User: The target is a carrier domain-containing protein from Nostocales.

Target sequence: MSKIAFFTTYIQDEISKAIGINASELDVEMSLNYLGLDSLIAVKLRNKFRKDLELDIPAVKFLEDTNVANLAILVNDLSENADSKIKNDDEWLEGEL

Starting antibody Fv, numbered sequentially along each chain: VH: QVQLQESGPGLVKPSETLSLTCTVSGFSISERSWHWVRQAPGKGLEWLGVIKTEGKIKYNTPFTSRLTISVDTSKNQFSLKLSSVTAADTAVYYCARGPLIRPDHWGQGTLVTVSS VL: EIVLTQSPDFQSVTPKEKVTITCRASQSVSSWRHWYQQKPDQSPKLLIKHASTLLSGIPSRFSGSGSGTDFTLTINSLEAEDAATYYCQQGYSMPLTFGQGTKLEIK

Co-folded model of the target and the binder:
């Protein structure tokens, strides 16, 4: 499985859970603006990325006019950048608040 | 501190199901991800799979038909079942906590021998 | 799946020497590469995460370097307690995979 395919599935699953729908109901090319993501959901998603993948994705990226497929490309690009990585467990705890 | 302890039968007969439980103390199983890794005697490490408490599971490809990983949040435990075992499944089995991408904190391991 | 091949499989070394263990990935894993130490009869212990970040409590004689396809663990001045088997691991793609291990013995 390619890294972009992994991120696409991961993001699809996590957004679907955050808004209370089945992943099969979320077309990866559908604009997320139709789904009403708010800043609380965006922060929860950022925290999931930090916890699950040790990636620090700015919460605002989930609120921009975008879709799951484009987020997967963005996240893949950021994953190749060392500055996006969480380096110790203390950062996880601080980030959750 | 986080402590992980594997438990289960040390001897399993061929064709039967290997069943192990990992008890987590000092940390809520609802946080982070939970891995199973095994090591055949004298051999290297083999990743079996990972689970998040909300039930998201990834299995290593050879095990998708035989392996079940599950979580019991009320007991702060997660479990492994491997069906139709053979001698090739003899190994030390480790549970571990970490992100999805890496097992960080490991239990002490438990040897399971598959023998008639 | 991404195959990690370590070199050497085994090395007998004298204390105070510099030791280099290499890991080659079948495709680039970027910085999603980690190193573990496993002493006899013990569980693995994470030494280095994300290519070069030492875990808390790990001696500074350990370091990680290299690229996403060819990377190394270096022990700058070997101590007797460093006798162990060392594994590289990639978290770049599922399934997670380990190298076959490098056993390090004193003398």
């Amino acid at each position: 499985m390619s890294k972009i395919a992994f991120f696409t599935t991961y993001i699809q699953d996590e957004i679907s859970k955050a808004i209370g729908i089945n992943a099969s109901e979320l077309d990866v090319e559908m604009s997320l603006n139709y789904l009403g993501l708010d800043s609380l959901i965006a922060v929860k998603l950022r925290n999931k990325f930090r916890k699950d993948l040790e990636l620090d994705i700015p919460a605002v990226k989930f609120l921009e006019d975008t879709n799951v497929a484009n987020l997967a490309i963005l996240v893949n690009d950021l994953s190749e950048n060392a500055d996006s990585k969480i380096k110790n467990d203390d950062e996880w705890l601080e980030g959750e608040l | 501190q986080v402590q992980l302890q594997e438990s289960g039968p040390g001897l399993v007969k061929p064709s039967e199901t290997l069943s192990l439980t990992c008890t987590v103390s000092g940390f809520s199983i609802s946080e982070r991800s939970w891995h199973w890794v095994r090591q055949a005697p004298g051999k290297g490490l083999e990743w079996l799979g990972v689970i998040k408490t909300e039930g998201k599971i990834k299995y290593n490809t050879p095990f998708t038909s035989r392996l079940t990983i599950s979580v019991d949040t009320s007991k702060n435990q997660f479990s492994l079942k491997l069906s139709s075992v053979t001698a090739a499944d003899t190994a030390v089995y480790y549970c571990a906590r970490g992100p999805l991408i890496r097992p960080d904190h490991w239990g002490q391991g438990t040897l399971v021998t598959v023998s008639s | 799946e991404i195959v990690l091949t370590q070199s050497p499989d085994f090395q007998s070394v004298t204390p105070k020497e510099k030791v280099t263990i290499t890991c080659r990935a079948s495709q680039s894993v970027s910085s999603w590469r980690h190193w573990y130490q496993q002493k006899p009869d013990q569980s693995p212990k994470l030494l280095i995460k994300h290519a070069s970040t030492l875990l808390s409590g790990i001696p500074s004689r350990f370091s990680g370097s290299g690229s996403g396809t060819d990377f190394t663990l270096t022990i700058n001045s070997l101590e007797a307690e460093d006798a162990a088997t060392y594994y590289c691991q990639q978290g770049y793609s599922m399934p997670l995979t380990f190298g076959q291990g490098t056993k390090l013995e004193i003398k």

Model: Every structure described here, and every gain, loss or lack of effect, is a computational estimate rather than a measurement.

User: What does heavy R32E do as the first step?

Model: It is predicted to be advantageous. In CDR-H1, heavy Arg32 rests against target Trp92, whereas Glu32 forms a salt bridge with target Lys51. The pose shifts, and neighbouring heavy Glu31 trades its own salt bridge to Lys51 for a backbone hydrogen bond. An acid probably suits the surroundings of this lysine better than another positive charge. This variant becomes the working design.

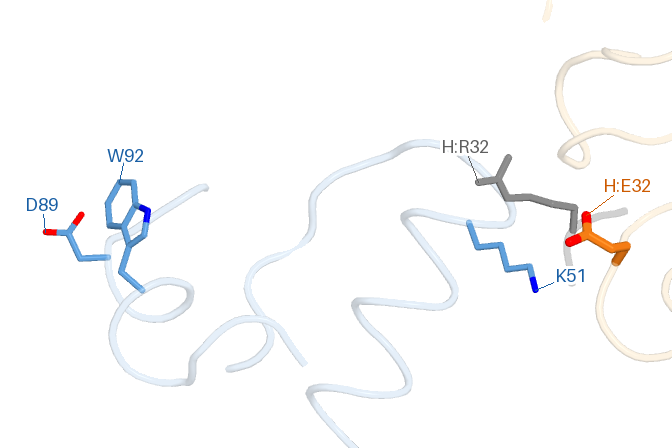
Heavy R32E beside target Lys51, Asp89 and Trp92, with the old side chain gray, the new one orange and target residues blue. Only one of the repeated predictions is pictured each time, with dashes for its possible hydrogen bonds; a bond that most other predictions lack is treated as absent in the text.

User: What about light S30T?

Model: The prediction is strongly damaging. Light Ser30 in CDR-L1 only grazes target Ser79, Glu80 and Ala82, while threonine presses against Glu80. Nearby, light Trp32 exchanges contact with target Glu54 for Leu53. The added methyl group may crowd the loop against the helix, although such modest changes hardly explain the size of the loss.

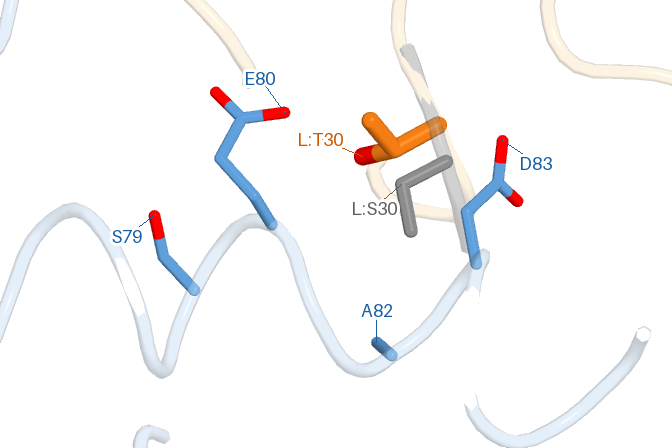
Light S30T near target Ser79, Glu80 and Ala82.

User: How does heavy E31Q fare?

Model: This replacement is predicted to be damaging. Glutamine keeps the CDR-H1 backbone hydrogen bond to target Lys51, but heavy Glu32 loses its salt bridge to that lysine. The cost may therefore arise through the neighbour.

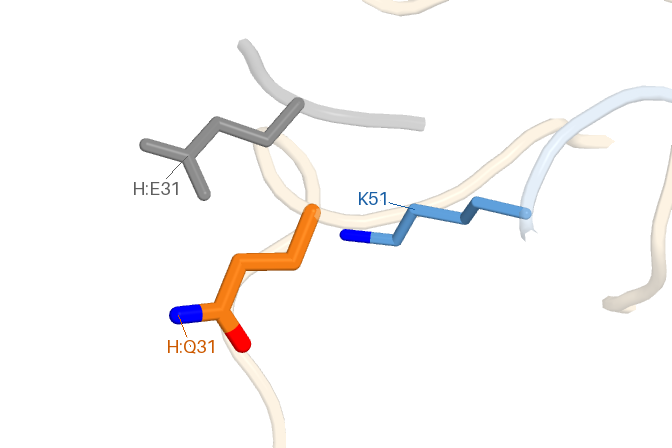
Heavy E31Q next to target Lys51.

User: And heavy E32R + heavy L100V + light S93R?

Model: Together they are predicted to be severely damaging. The variant cannot be placed reliably, so its contacts are unknown. In the working design, heavy Glu32 pairs with target Lys51, and light Ser93 lies against target Lys3. Heavy Leu100 in CDR-H3 nestles among target Tyr10, Asp52 and Leu53. Arginines near lysines could be repelled, and valine may be too short, but the blame cannot be divided.

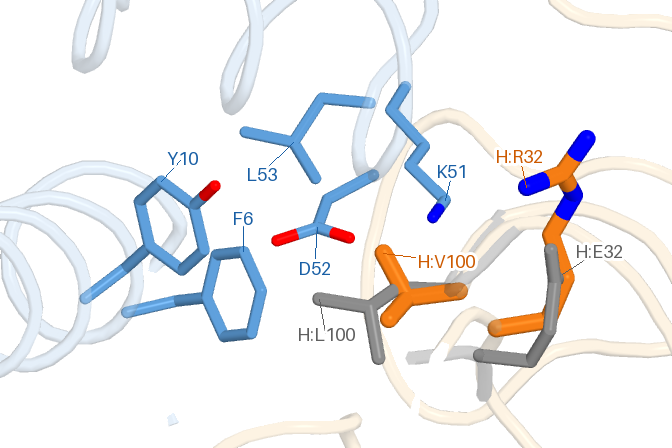
Heavy L100V + heavy E32R laid onto the earlier design's pose, with target Tyr10, Lys51, Asp52 and Leu53.

User: What happens with light W32S + light Y92I + light S93N?

Model: A strongly damaging effect is predicted, with no dependable pose. Before the change, light Trp32 in CDR-L1 covers target Glu54, Leu55 and Ser79 and hydrogen-bonds to the Ser79 backbone. In CDR-L3, light Tyr92 engages target Lys3 and Glu80, and light Ser93 also touches Lys3. Removing the aromatic rings plausibly takes away much of the light chain's contact surface.

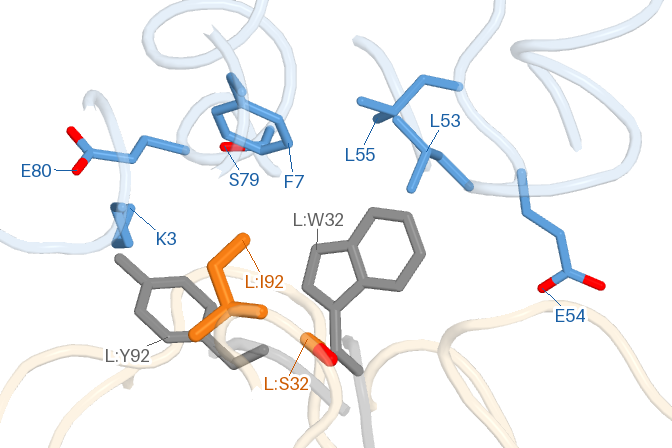
Light Y92I + light W32S with target Lys3, Glu54, Leu55, Ser79 and Glu80.

User: How about heavy E32Y + light S30F?

Model: This pair is expected to be highly damaging. Heavy Tyr32 merely brushes target Lys51, where glutamate makes a salt bridge, and light Phe30 leans on target Glu80, which serine scarcely reaches. The pose moves, and heavy Lys52 loses its salt bridge to target Asp52. As with threonine, extra bulk at light position 30 may be unwelcome, though the lost charge could matter too.

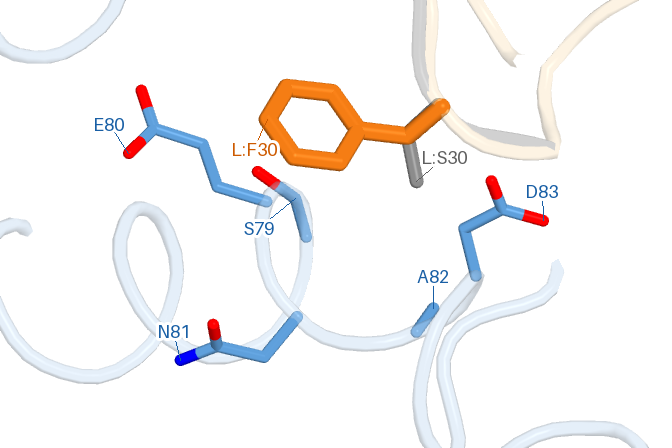
Light S30F beside target Ser79, Glu80 and Ala82.

User: What does heavy L100K do alone?

Model: It is predicted to be severely damaging. Leucine fits against target Tyr10, Asp52 and Leu53, and its backbone hydrogen-bonds to that of Asp52. With lysine, no trustworthy arrangement emerges. A likely reason is the cost of burying a charge in a largely hydrophobic spot.

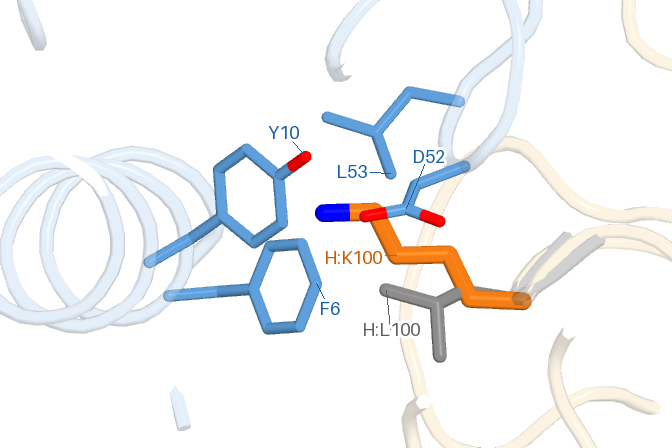
Heavy L100K laid onto the earlier design's pose, with target Phe6, Tyr10, Asp52 and Leu53.

User: What comes of heavy K56A + light W32S + light M94L?

Model: The combination is predicted to be strongly damaging. In CDR-H2, heavy Ala56 gives up the lysine's salt bridge to target Asp13 and only skims target Lys17. Light Ser32 makes no lasting contact where tryptophan spans target Glu54, Leu55 and Ser79. Light Leu94 touches target Phe6, as methionine does. The missing tryptophan is a plausible cause, but it is not isolated here.

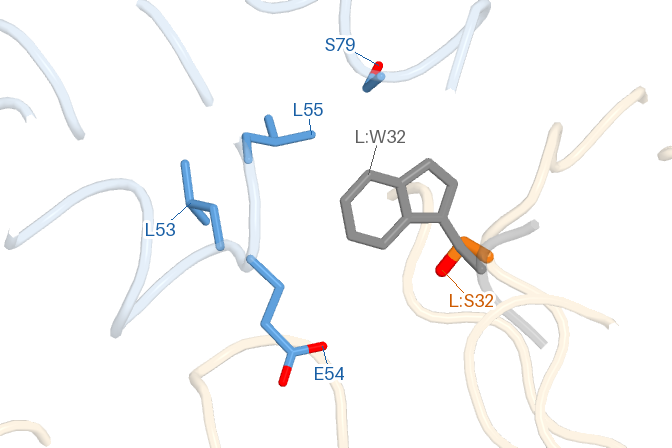
Light W32S facing target Leu53, Glu54, Leu55 and Ser79.

User: And heavy E31Y + heavy K52Q + light S93E?

Model: That step comes out as damaging in the predictions. Heavy Tyr31 preserves the backbone hydrogen bond to target Lys51. Heavy Lys52 in CDR-H2 forms salt bridges with target Glu14 and Asp52, while glutamine offers only a hydrogen bond to Asp52. Light Glu93 loses the serine's contact with target Lys3 and hardly reaches target Ser2. The lysine's pairings may be worth more than relief from the nearby positive charges of target Lys17 and Lys48.

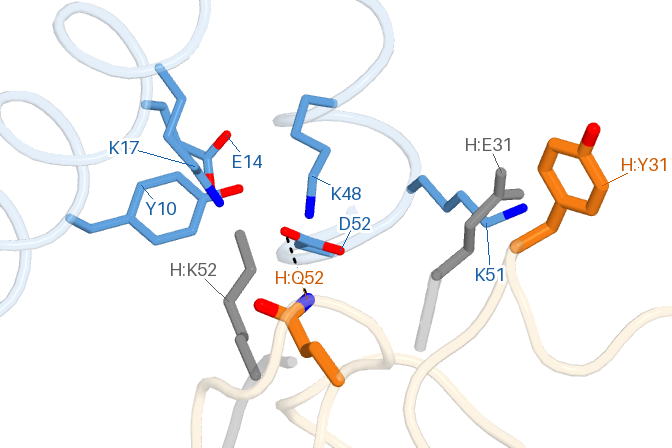
Heavy K52Q + heavy E31Y among target Glu14, Lys17, Lys48, Lys51 and Asp52.

User: What is the effect of heavy E54D + heavy I101L?

Model: It is predicted to be very damaging. Heavy Asp54 in CDR-H2 retains the salt bridge to target Lys17 but sits near the like charge of target Glu14. Heavy Leu101 in CDR-H3 keeps contact with target Leu53 and loses target Glu54. Target Asp52 also loses its salt bridge with heavy Lys52 and its contact with heavy Pro99. Even conservative changes of shape seem able to disturb this region.

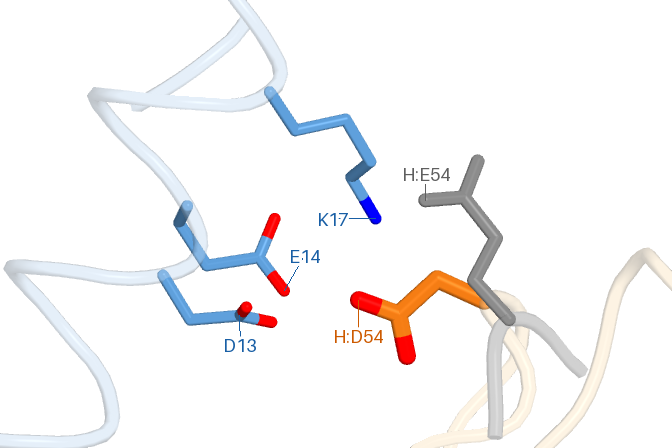
Heavy E54D near target Asp13, Glu14 and Lys17.

User: How does heavy S33L + light Y92G turn out?

Model: Severely damaging, by prediction, and the binder's placement becomes uncertain. Heavy Ser33 in CDR-H1 lies at the edge of target Asp52, where leucine may lack room. Glycine removes the light Tyr92 ring that rests on target Lys3 and Glu80, and could loosen CDR-L3. Either replacement might be responsible.

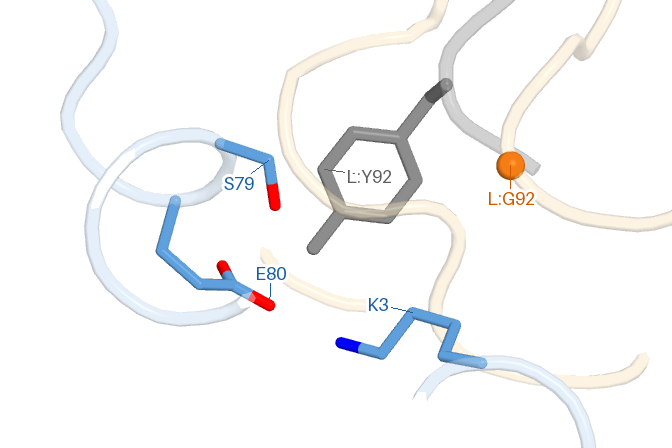
Light Y92G with target Lys3, Ser79 and Glu80.

User: What about light Y92W?

Model: It is predicted to be damaging. Tryptophan keeps the backbone hydrogen bond to target Lys3 and the packing against Lys3 and Glu80, and it also reaches target Ser79. However, the tyrosine's hydrogen bond to Glu80 disappears, as does the salt bridge from heavy Glu32 to target Lys51. A larger ring apparently does not repay those polar losses.

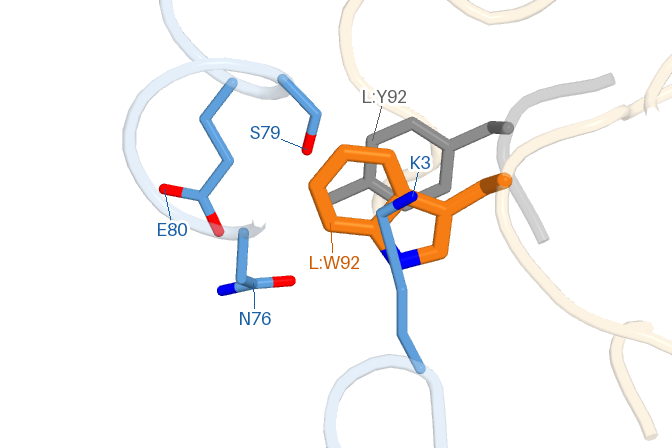
Light Y92W beside target Lys3, Asn76, Ser79 and Glu80.

User: And heavy E54R + light Y92R + light S93N?

Model: The computed effect is damaging. Heavy Arg54 forfeits the glutamate's salt bridge to target Lys17. Light Arg92 gains one with target Glu80, but brings positive charge close to target Lys3, which light Asn93 now only grazes. Arginine seems a mixed fit for a site bordered by both an acid and a base, though its own effect is not separated.

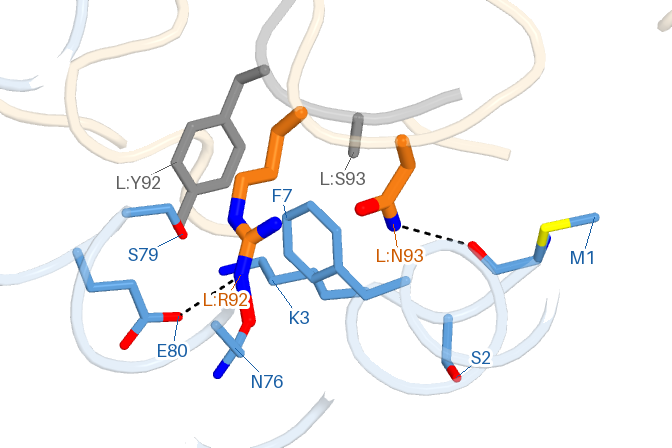
Light Y92R + light S93N near target Met1, Lys3 and Glu80.

User: What happens with heavy E31G + heavy K58F + light R33L?

Model: This step is predicted to be strongly advantageous. Heavy Gly31 keeps the backbone hydrogen bond to target Lys51, which needs no side chain. In CDR-H2, heavy Lys58 touches target Phe6, while phenylalanine meets both Phe6 and Met1, plausibly a better match for these hydrophobic groups. Light position 33 has no persistent target contact before or after, so any effect there is probably indirect.

The pose shifts: heavy Glu54 swaps its salt bridge to target Lys17 for a backbone hydrogen bond, and heavy Lys56 loses its salt bridge to target Asp13 while reaching target Thr9. No single replacement can take the credit, and all three enter the working design.

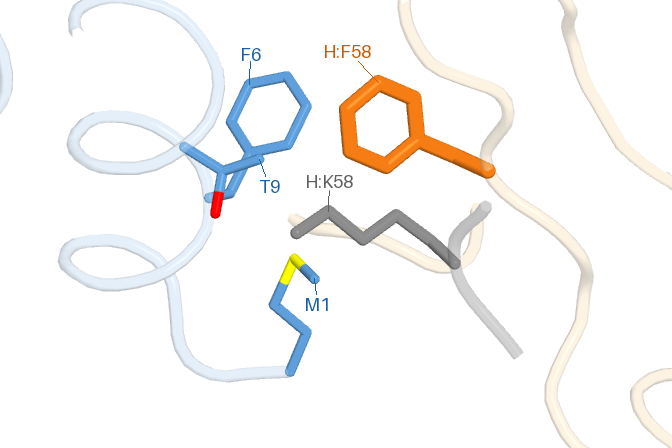
Heavy K58F with target Met1, Phe6 and Thr9.

User: How about heavy F27I + heavy K56I?

Model: The pair is predicted to be advantageous. Heavy Phe27 in CDR-H1 touches target Leu93, whereas isoleucine has no stable contact. Heavy Lys56 lies against target Thr9 and Asp13, and Ile56 against target Tyr10 and Asp13. With the lysine's salt bridge already gone, a hydrophobic side chain beside the tyrosine ring may fit better, though the two effects are not separated. Both join the working design.

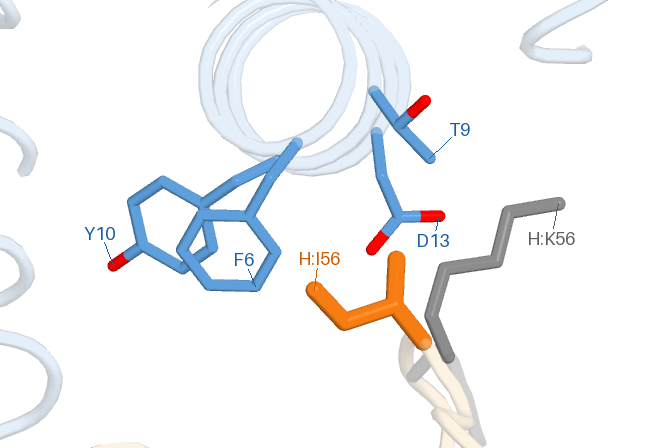
Heavy K56I beside target Phe6, Thr9, Tyr10 and Asp13.

User: What does heavy S33F + heavy R102L do?

Model: It is expected to be highly damaging. Heavy Phe33 reaches target Phe6, Tyr10 and Asp52, far beyond the serine's faint touch on Asp52. But heavy Leu102 in CDR-H3 loses the arginine's salt bridge to target Glu54. The binder also shifts, and the backbone hydrogen bond of heavy Gly31 moves from target Lys51 to Lys48. The added packing apparently cannot offset these disturbances.

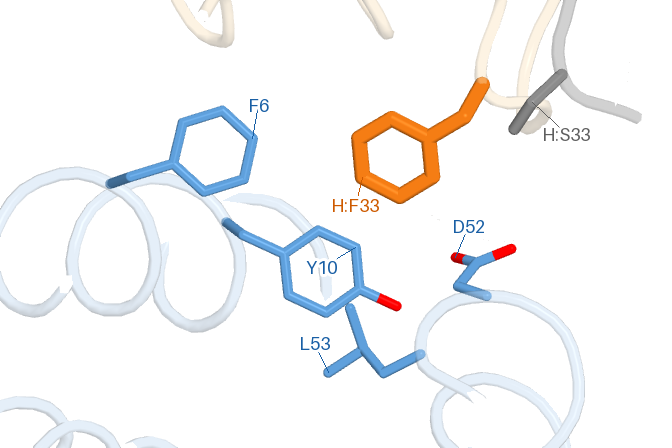
Heavy S33F among target Phe6, Tyr10, Asp52 and Leu53.

User: And heavy E32P + light S31K?

Model: This is predicted to be damaging. Proline gives up the salt bridge to target Lys51, and heavy Gly31 loses its hydrogen bond there as the pose moves. Light Lys31 in CDR-L1 rests on target Ala82, which serine only brushes, but light Trp32 loses packing with target Ser79 and Lys85. The cost plausibly lies partly in letting go of Lys51.

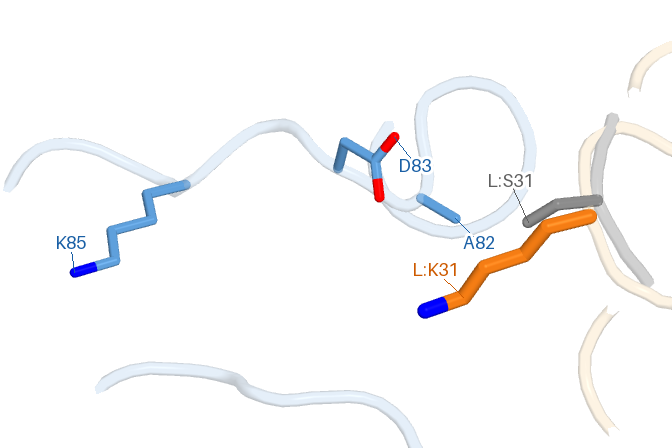
Light S31K near target Ala82, Asp83 and Lys85.

User: Which design ranks highest overall?

Model: It is the working design carrying heavy F27I + E31G + R32E + K56I + K58F and light R33L. Relative to the start, this set is predicted to be strongly advantageous, and its interface is modelled with confidence.

Its sequence: VH: QVQLQESGPGLVKPSETLSLTCTVSGISISGESWHWVRQAPGKGLEWLGVIKTEGIIFYNTPFTSRLTISVDTSKNQFSLKLSSVTAADTAVYYCARGPLIRPDHWGQGTLVTVSS VL: EIVLTQSPDFQSVTPKEKVTITCRASQSVSSWLHWYQQKPDQSPKLLIKHASTLLSGIPSRFSGSGSGTDFTLTINSLEAEDAATYYCQQGYSMPLTFGQGTKLEIK

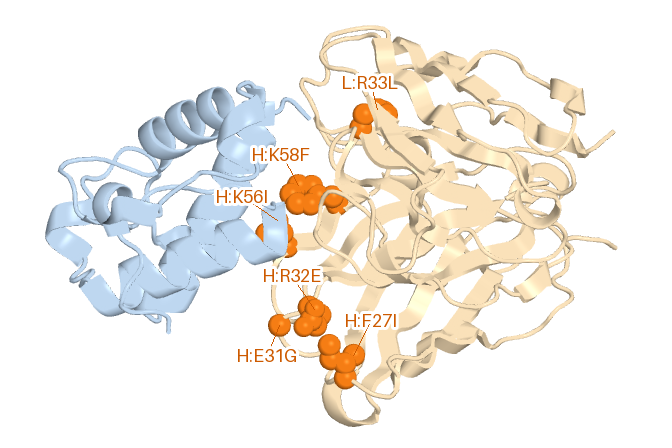
The whole final complex, with the target pale blue, the binder pale orange and side chains that differ from the start as orange spheres.

User: What does this target want from a binder?

Model: The predictions favor hydrophobic contacts flanked by matched charges. Heavy Leu100 sits against target Tyr10 and Leu53, with heavy Ile56 and Phe58 extending the coverage across target Tyr10, Phe6 and Met1. Around them, the favored design pairs heavy Glu32 with target Lys51, heavy Lys52 with target Glu14 and Asp52, and heavy Arg102 with target Glu54. On the light chain, aromatics that also hydrogen-bond are preferred: Trp32 at target Ser79, and Tyr92 between target Lys3 and Glu80.

The predictions disfavor lysine at heavy position 100, losing the acid at heavy position 32, replacing those light-chain aromatics, and enlarging light Ser30 or heavy Ser33. Single replacements support the preferences at heavy positions 32 and 100 and light positions 30 and 92. The others rest on combined replacements and are less certain.